# A helical minibinder on the surface of a fibroblast growth factor

The binder covered a patch of strands and loops on a fibroblast growth factor from a bony vertebrate. Exposed aromatic rings and a proline lay in the middle of the patch, with charged side chains around its rim. All structures and outcomes described here were computed, and none was measured experimentally.

Target sequence: MGWKLMSNPILSQLPVAAQPKEAAVQSGAGDYLLGIKRLRRLYCNVGIGFHLQVLPDGRIGGVHADTSDSLLELSPVERGVVSIFGVASRFFVAMSSKGKLYGSPFFTEECKFKEILLPNNYNAYECYRYPGMFIALSKNGKTKKGSRVSPTMKVTHFLPRL

Starting binder, 92 residues: DEEEYSAEERRERREHRLEMLELFFEHIVRSAISPEEFLRGMREALERLSRRFSPSLILRALKRLLANNEGDEEIRELIERVIEEFERRARQ

Here is the predicted structure of the unmutated complex.
Amino acid sequence: MGWKLMSNPILSQLPVAAQPKEAAVQSGAGDYLLGIKRLRRLYCNVGIGFHLQVLPDGRIGGVHADTSDSLLELSPVERGVVSIFGVASRFFVAMSSKGKLYGSPFFTEECKFKEILLPNNYNAYECYRYPGMFIALSKNGKTKKGSRVSPTMKVTHFLPRL
Amino acid sequence: DEEEYSAEERRERREHRLEMLELFFEHIVRSAISPEEFLRGMREALERLSRRFSPSLILRALKRLLANNEGDEEIRELIERVIEEFERRARQ
């Protein structure tokens, strides 16, 4: 998979500055396109209960309240694979090769997550680029390294909600 | 929208933006299949990033990327070339 092929479809989805037509239309319209884009909060039932959030400085974290930074746009990019975009912060959730969650200003292969429905009706989100690593929040609302968790652990279980 | 932030909070937010750019650039380093693809990808990314981030922030992130990759001579030289080109363009 060459860099050139990856960047063409990826860069056309950027909502800020780079592709004003496509990005502006797509980023604001996700809710009414049923089955294509979903506006959701991702709730992890650990500690006091935390929603995944994407902060304006690019940090990924957890917050108990329904803040603007916890409103996410989940967009299908392949069968069973989604991107997760912070609507307010305008960053994609991404995971590095070492399992660190970060906010990416562009959609890249590190922004792809396999959305796995678990038996308890929660979802796990597995890094597509680096299989075996998962999005997770700790009991303190901080992220956990994706390489140090598994989908059997509640810290990786997220319930998509409005 | 615009919120009240102390000078300390603004510095902290800038530092986190810097770390985010470093991780994004590290992704480009690891994803490149050749020097030519690395340079093309980096040049395109920098053009688009310049529309959203200041040249000083971008340059700082590139210098951190360089420091993190000094152990790989080939990658180091490519990053140095990118920095040199970026600095020249920023001066006009």
């Amino acid at each position: 998979m060459g860099w050139k092929l990856m960047s063409n479809p990826i860069l056309s989805q950027l909502p800020v500055a780079a592709q004003p037509k496509e990005a502006a239309v797509q980023s604001g319209a996700g809710d009414y396109l049923l089955g294509i884009k979903r506006l959701r909060r991702l709730y992890c039932n650990v500690g006091i209960g935390f929603h995944l959030q994407v902060l304006p400085d690019g940090r990924i974290g957890g917050v108990h309240a329904d803040t603007s930074d916890s409103l996410l746009e989940l967009s299908p990019v392949e069968r069973g694979v989604v991107s997760i975009f912070g609507v307010a912060s305008r960053f994609f959730v991404a995971m590095s090769s070492k399992g660190k969650l970060y906010g990416s200003p562009f959609f890249t292969e590190e922004c792809k997550f396999k959305e796995i429905l678990l038996p308890n009706n929660y979802n796990a989100y597995e890094c597509y680029r680096y299989p075996g690593m998962f999005i997770a929040l700790s009991k303190n609302g901080k992220t956990k390294k994706g390489s140090r968790v598994s989908p059997t652990m509640k810290v990786t279980h997220f319930l998509p909600r409005l | 929208d615009e919120e009240e932030y102390s000078a300390e909070e603004r510095r902290e937010r800038r530092e986190h933006r810097l770390e985010m750019l470093e991780l994004f650039f590290e992704h480009i380093v690891r994803s490149a299949i050749s020097p030519e693809e690395f340079l093309r990808g980096m040049r395109e990314a920098l053009e688009r990033l310049s529309r959203r981030f200041s040249p000083s922030l971008i340059l700082r992130a590139l210098k951190r990327l360089l420091a993190n990759n000094e152990g790989d001579e080939e990658i180091r030289e490519l990053i140095e070339r990118v920095i040199e080109e970026f600095e020249r363009r920023a001066r006009q």

Helix 1 of the binder ran from target Asp57 and Arg59, past Phe91, Tyr102, Pro105 and Phe106, to Glu110. Helix 2 lay alongside, against target Phe106 and the backbone of Ser89 and Arg90. Each variant was made from the best design so far, the template, and compared with it.

## The ends and middle of helix 1

The first swap, R13Y, replaced a binder arginine that only grazed target Asp57. The model computed tighter binding, and the variant became the template. Tyr13 packed against Asp57, and binder Arg48 gained a contact with target Leu14. A rigid ring probably gave this loop a steadier surface to rest on than a mobile arginine had.

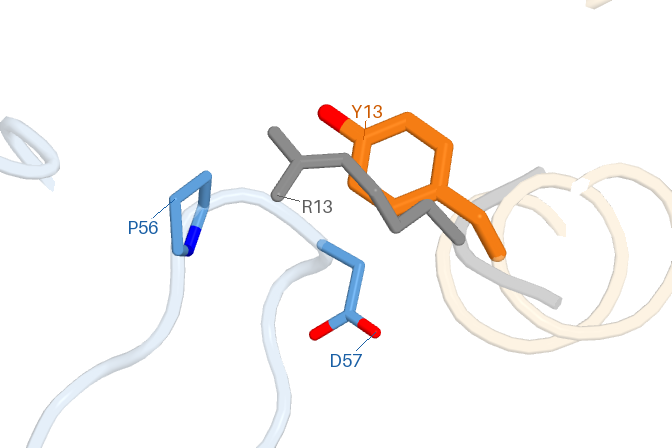
R13Y beside target Pro56 and Asp57, with the old side chain in gray, the new one in orange and target residues in blue. The close-ups each come from a single predicted structure, whose polar contacts are dashed; the text goes by what most predictions agree on, which may be fewer bonds.

M20S and I33R came together. Binder Met20 had rested on target Gly58 and Phe91, while Ile33 lay against target Lys4, Leu5 and Met6, with a backbone hydrogen bond to Lys4. Given this pair, the model expected improved binding, and both were carried forward. Ser20 only brushed its surroundings, and Arg33 hardly reached target Trp3. However, binder Tyr13 now touched target Pro56, and binder Phe24 reached target Thr108. The smaller serine may have let helix 1 settle, though neither swap was tested alone.

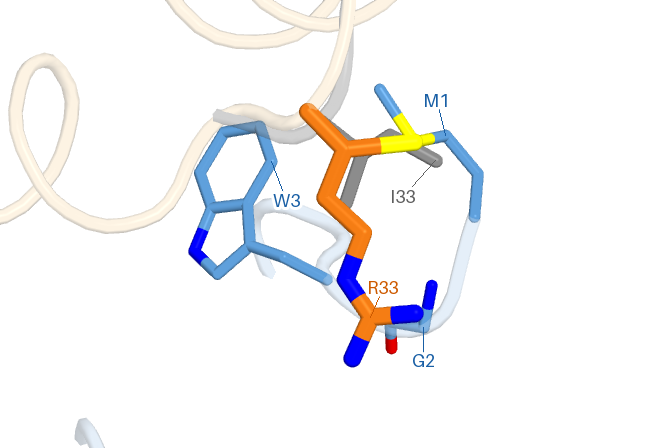
I33R near target Met1, Gly2 and Trp3, with the old binder laid onto the new pose.

## Helix 2 and the approach to it

The next variant combined E44Y and R52L. Binder Glu44 had no steady partner, whereas Arg52 hydrogen-bonded to the backbone of target Ser89 and Arg90 and lay against Arg90 and Phe91. The pair was predicted to weaken binding greatly. Tyr44 found target Leu11 and Leu14, but Leu52 held nothing, and binder Leu23 and Arg48 lost their contacts with target Lys100 and Phe106. A leucine side chain cannot donate hydrogen bonds, which plausibly cost more than the tyrosine supplied.

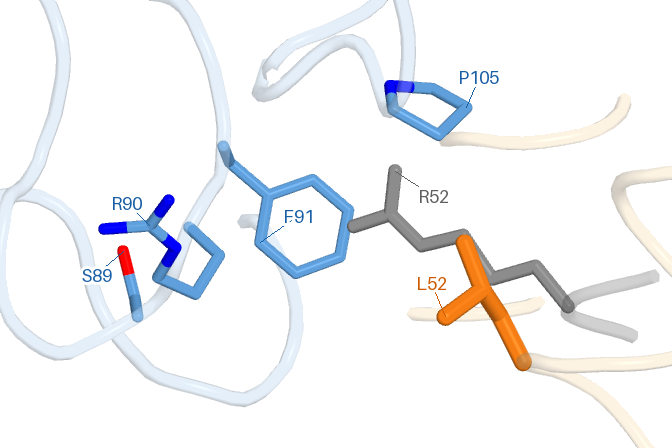
R52L with target Ser89, Arg90, Phe91 and Pro105.

D1S changed the binder's first residue, which had no lasting target contact, and R30K replaced an arginine that skimmed target Ser97 and Tyr130. Together they appeared inconsequential for predicted binding, and the template stayed. Ser1 remained free, and Lys30 hydrogen-bonded to target Ser97. Trading one long, positive side chain for another at the rim probably changed little.

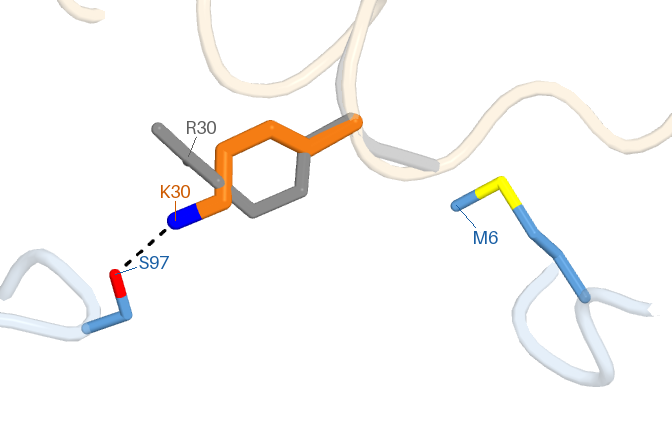
R30K near target Met6 and Ser97, with the old binder laid onto the new pose.

A32K and L49H altered two nonpolar contacts: binder Ala32 on target Trp3, and binder Leu49 on target Pro105 and Phe106. Weaker binding was computed, and the pair was dropped. The binder took a different pose, in which Lys32 made a backbone hydrogen bond to Trp3 and another bond to target Asn121, while His49 had no steady contact. Polar histidine may have been a poor match for the rings that leucine had covered, although the lysine could also have moved the binder.

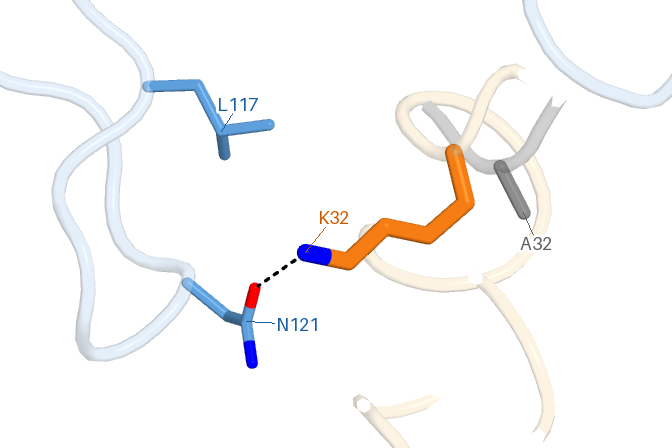
A32K near target Leu117 and Asn121, with the old binder laid onto the new pose.

## The contact face of helix 1

H16D replaced a binder histidine that sat against target Asp57 and Arg59 and hydrogen-bonded to the arginine. Given this swap, the model expected sharply diminished binding. It could not place the binder with confidence, so there were no new contacts to read. An aspartate here would presumably bring its negative charge close to that of Asp57, a problem histidine avoided.

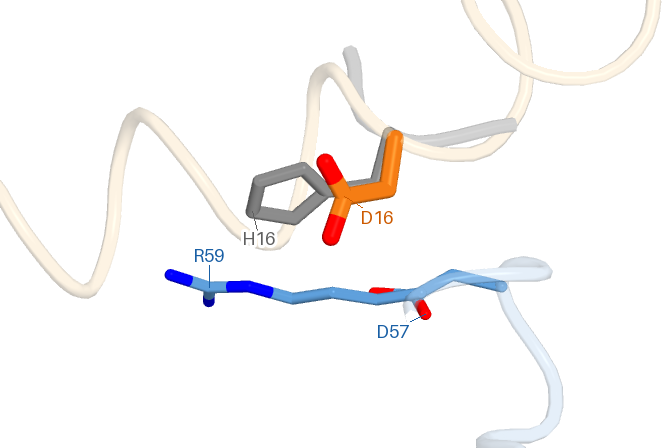
H16D beside target Asp57 and Arg59, with the variant laid onto the earlier design's pose.

F24I changed the binder ring that spanned target Pro105, Phe106 and Thr108. This swap was predicted to weaken binding severely, and no reliable pose emerged. Isoleucine is also hydrophobic, but it is shorter and branches near the backbone, so it probably could not reproduce the broad, flat contact of phenylalanine.

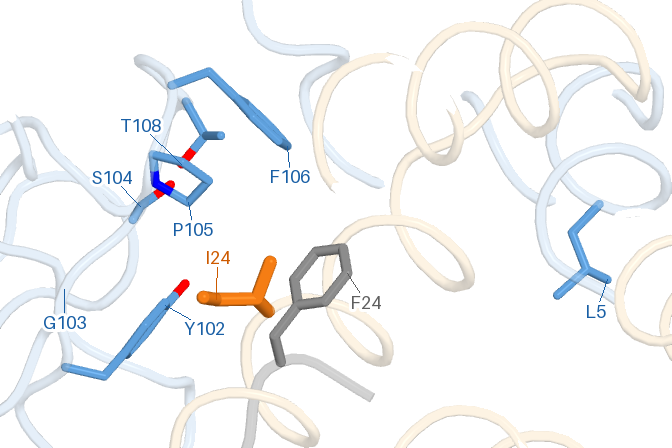
F24I facing target Tyr102, Pro105, Phe106 and Thr108.

E19A trimmed a binder glutamate that lay against target Lys100. It appeared detrimental to predicted binding and was not kept. Ala19 had no steady contact with the target. The likely loss was a side chain with both the reach and the opposite charge to engage that lysine.

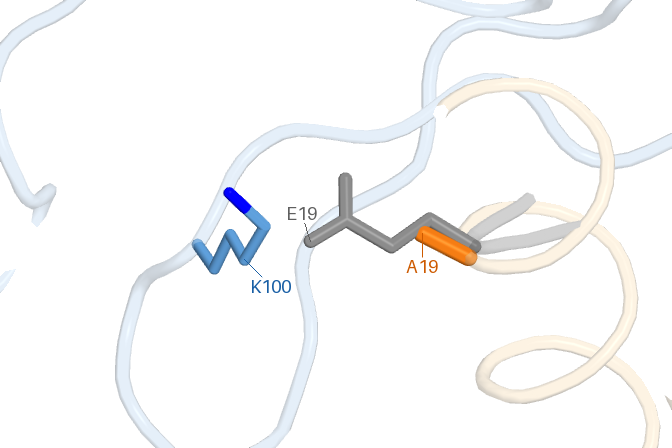
E19A opposite target Lys100.

H16D was then paired with H27Q. Binder His16 had contacted target Asp57 and Arg59, and His27 had rested on target Thr108 and Glu110. Much weaker binding was computed, and the template stood. Gln27 kept both of its predecessor's partners. Asp16 formed a salt bridge with Arg59 but sat close to the like-charged Asp57. Binder Tyr13 lost target Pro56, and binder Arg17 lost its backbone hydrogen bond to Asp57. With the damage gathered around that loop, repulsion seemed to outweigh the new salt bridge.

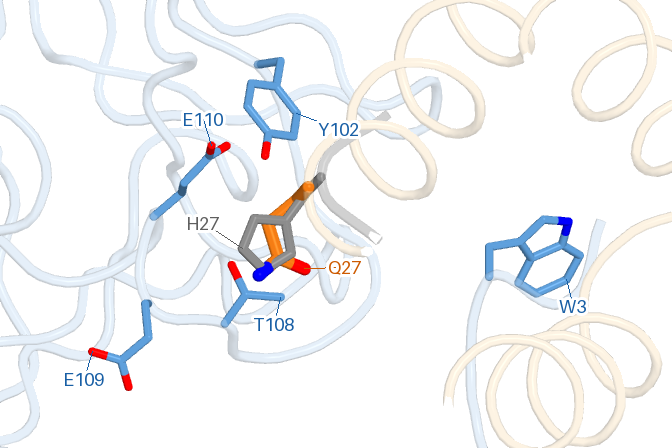
H27Q with target Tyr102, Thr108, Glu109 and Glu110.

F24T and R48W changed two binder residues that shared target Phe106; Phe24 also covered target Pro105 and Thr108. Given both, the model expected diminished binding, and neither was kept. In a shifted pose, Thr24 still touched Pro105 and Phe106 and hydrogen-bonded to target Ser104, while Trp48 lay on target Leu11. Binder Ala45 and Phe53 picked up Phe106 and Pro105, respectively. This rearrangement may have partly made up for the missing ring, which could explain a milder setback than with isoleucine.

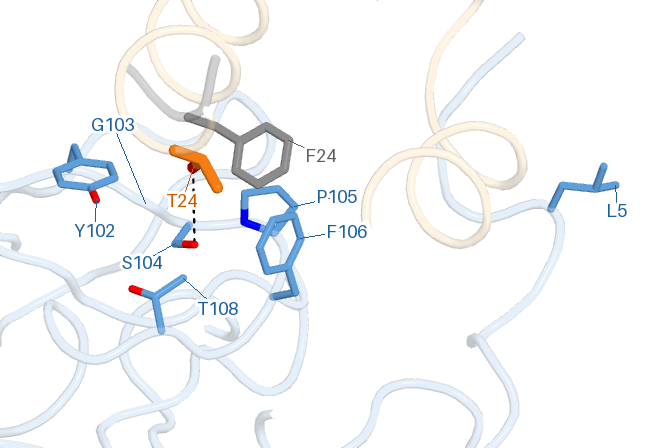
F24T near target Ser104, Pro105, Phe106 and Thr108.

## Around Phe106 and the target's N-terminus

E37M changed a binder residue with no regular target partner, and R48Y replaced the arginine lying on target Phe106. The pair was predicted to weaken binding greatly, and the model found no convincing pose. Both variants with an aromatic residue at position 48 had now fared poorly, perhaps because a flexible arginine fitted better against Phe106. Each carried a second swap, however, so the cause remained uncertain.

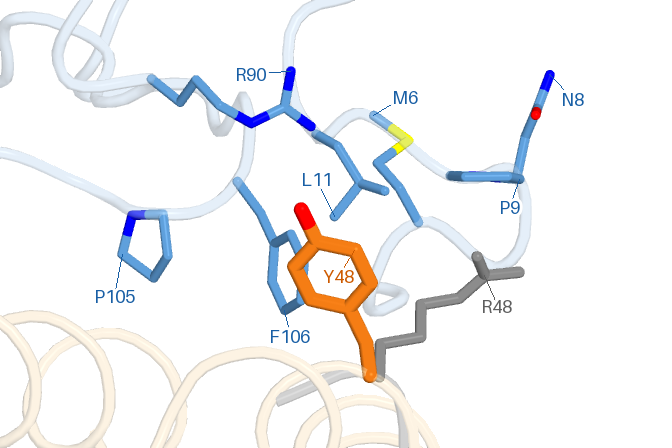
R48Y near target Leu11, Arg90, Pro105 and Phe106, with the variant laid onto the earlier design's pose.

S31M and F38L came next. Binder Ser31 had no steady contact, and Phe38 lightly touched target Trp3. The combination appeared detrimental to predicted binding and was set aside. Met31 gained target Met6, while Leu38 lost touch with the target. The ring at position 38 may have mattered more than its light contact suggested, but the contacts alone did not explain the result.

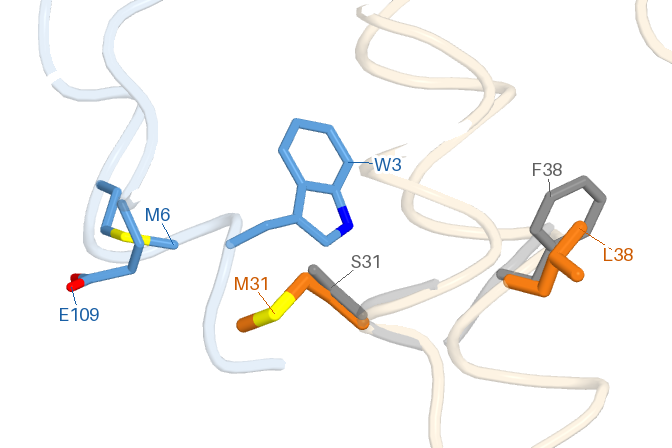
S31M and F38L with target Trp3, Met6 and Glu109.

H16M and A32G replaced the binder histidine at target Asp57 and Arg59 and the alanine on target Trp3. Far weaker binding was computed, with no trustworthy pose. Methionine carried no offending charge, but it would lack histidine's hydrogen bond to Arg59. Glycine could also have loosened the binder's loop, so the loss could not be assigned to either swap.

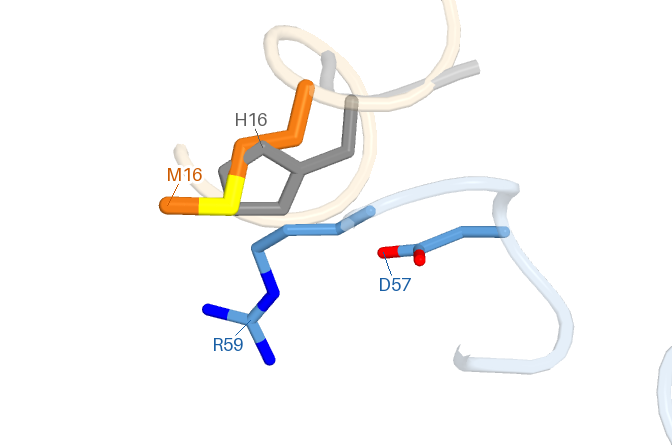
H16M beside target Asp57 and Arg59.

E37K and E44D changed two glutamates on binder helix 2, neither in steady contact with the target. Given this pair, the model expected improved binding, and the variant became the template. The pose shifted, yet Lys37 remained without a partner and Asp44 only grazed target Lys4. Direct contacts did not account for the gain; an altered surface charge may have contributed.

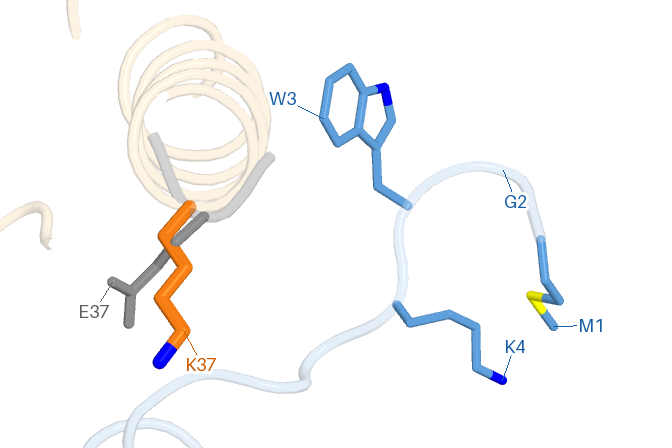
E37K near target Met1, Gly2, Trp3 and Lys4.

## The polar rim

H16D was tried on the new template, where binder His16 still lay against target Asp57 and hydrogen-bonded to Arg59. The swap was again predicted to weaken binding severely, and the binder could not be placed reliably. The changes on helix 2 had apparently done nothing to relieve the likely clash of charges with Asp57.

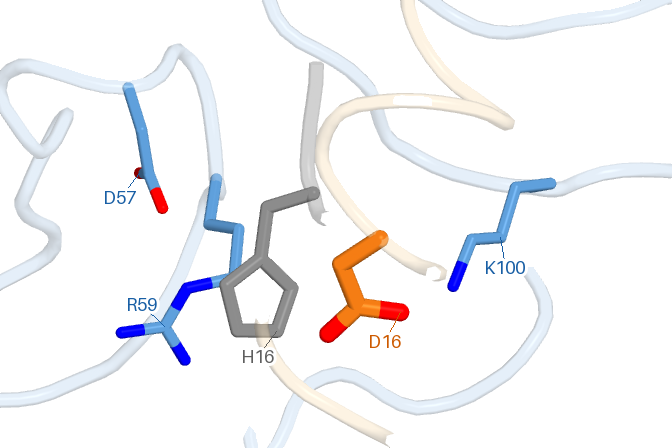
H16D with target Asp57, Arg59 and Lys100.

R52F replaced the binder arginine that lay on target Arg90 and hydrogen-bonded to the backbone of Ser89 and Arg90. It appeared highly detrimental to predicted binding and yielded no dependable pose. Like leucine, phenylalanine had no side-chain donor to offer that backbone. Because this swap came alone, it pointed to the arginine itself as important.

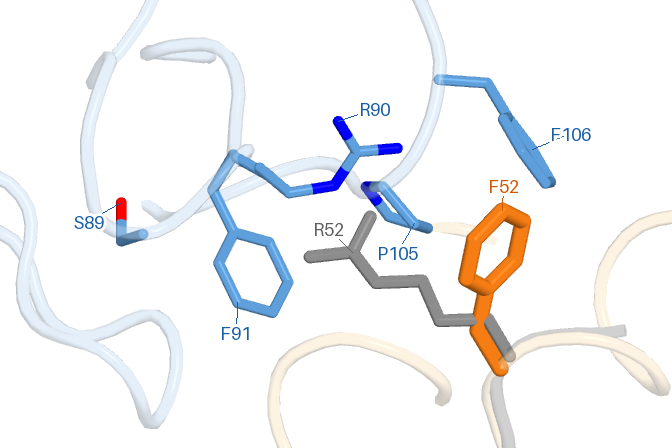
R52F near target Ser89, Arg90 and Phe91, with the variant laid onto the earlier design's pose.

H27Q was now made alone, at the binder histidine resting on target Thr108 and Glu110. Tighter binding was computed, and the variant became the template. Gln27 touched the same residues in a shifted pose. Its flexible amide may have fitted this polar edge more easily, though the contacts showed no clear cause. The result suggested that H16D had been the liability when the two were combined.

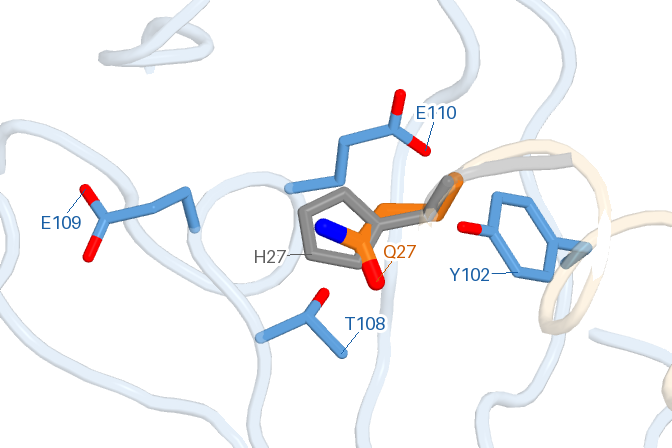
H27Q near target Tyr102, Thr108 and Glu110, with the old binder laid onto the new pose.

R52H put a histidine in place of the binder arginine that held the backbone of target Ser89 and Arg90. Given this swap, the model expected greatly diminished binding, and the template was retained. The pose shifted, His52 made no lasting contact, and neighboring binder Phe53 lost target Phe91. Histidine can donate a hydrogen bond, but it probably lacked the reach and the steady positive charge of arginine.

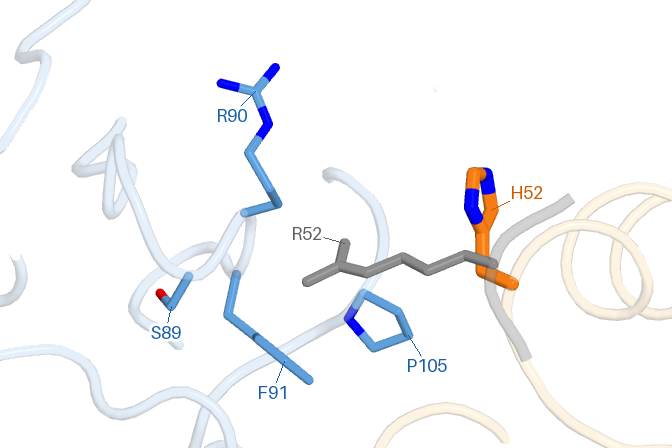
R52H with target Ser89, Arg90, Phe91 and Pro105.

## The whole interface

The best design carried R13Y, M20S, H27Q, I33R, E37K and E44D. Its predicted binding was far better than that of the starting binder, and its interface was modelled with confidence.

Final binder: DEEEYSAEERREYREHRLESLELFFEQIVRSARSPEKFLRGMRDALERLSRRFSPSLILRALKRLLANNEGDEEIRELIERVIEEFERRARQ

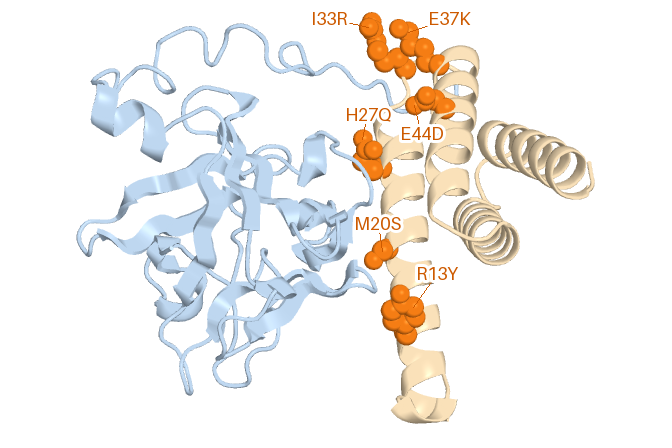
The final complex, with the target in pale blue, the binder in pale orange and the side chains that differ from the start as orange spheres.

The predictions favored a nonpolar center, with binder Phe24 and Leu49 covering target Pro105 and Phe106. Binder Leu23 on target Tyr102 and Phe53 on target Phe91 extended it, though neither was varied. Target Trp3 was surrounded by binder Ala32, Pro35, Phe38, Glu74, Ile75 and Leu78. Small Ser20, which arrived alongside Arg33, ended up hydrogen-bonded to the backbone of target Gly103.

Around that center, the model preferred precisely matched polar groups. The clearest were binder His16 at target Asp57 and Arg59, and binder Arg52 reaching the backbone of target Ser89 and Arg90. It also favored an acid at binder position 19 to pair with target Lys100, tyrosine at 13 over target Pro56 and Asp57, and glutamine at 27 against target Thr108 and Glu110.

The predictions argued against an acid at binder position 16, a smaller branched residue at 24, and a shorter or nonpolar one at 52. On the weaker evidence of paired swaps, they also disfavored an aromatic ring at 48 and histidine at 49. New contacts at the edge repeatedly failed to compensate for giving up these established ones.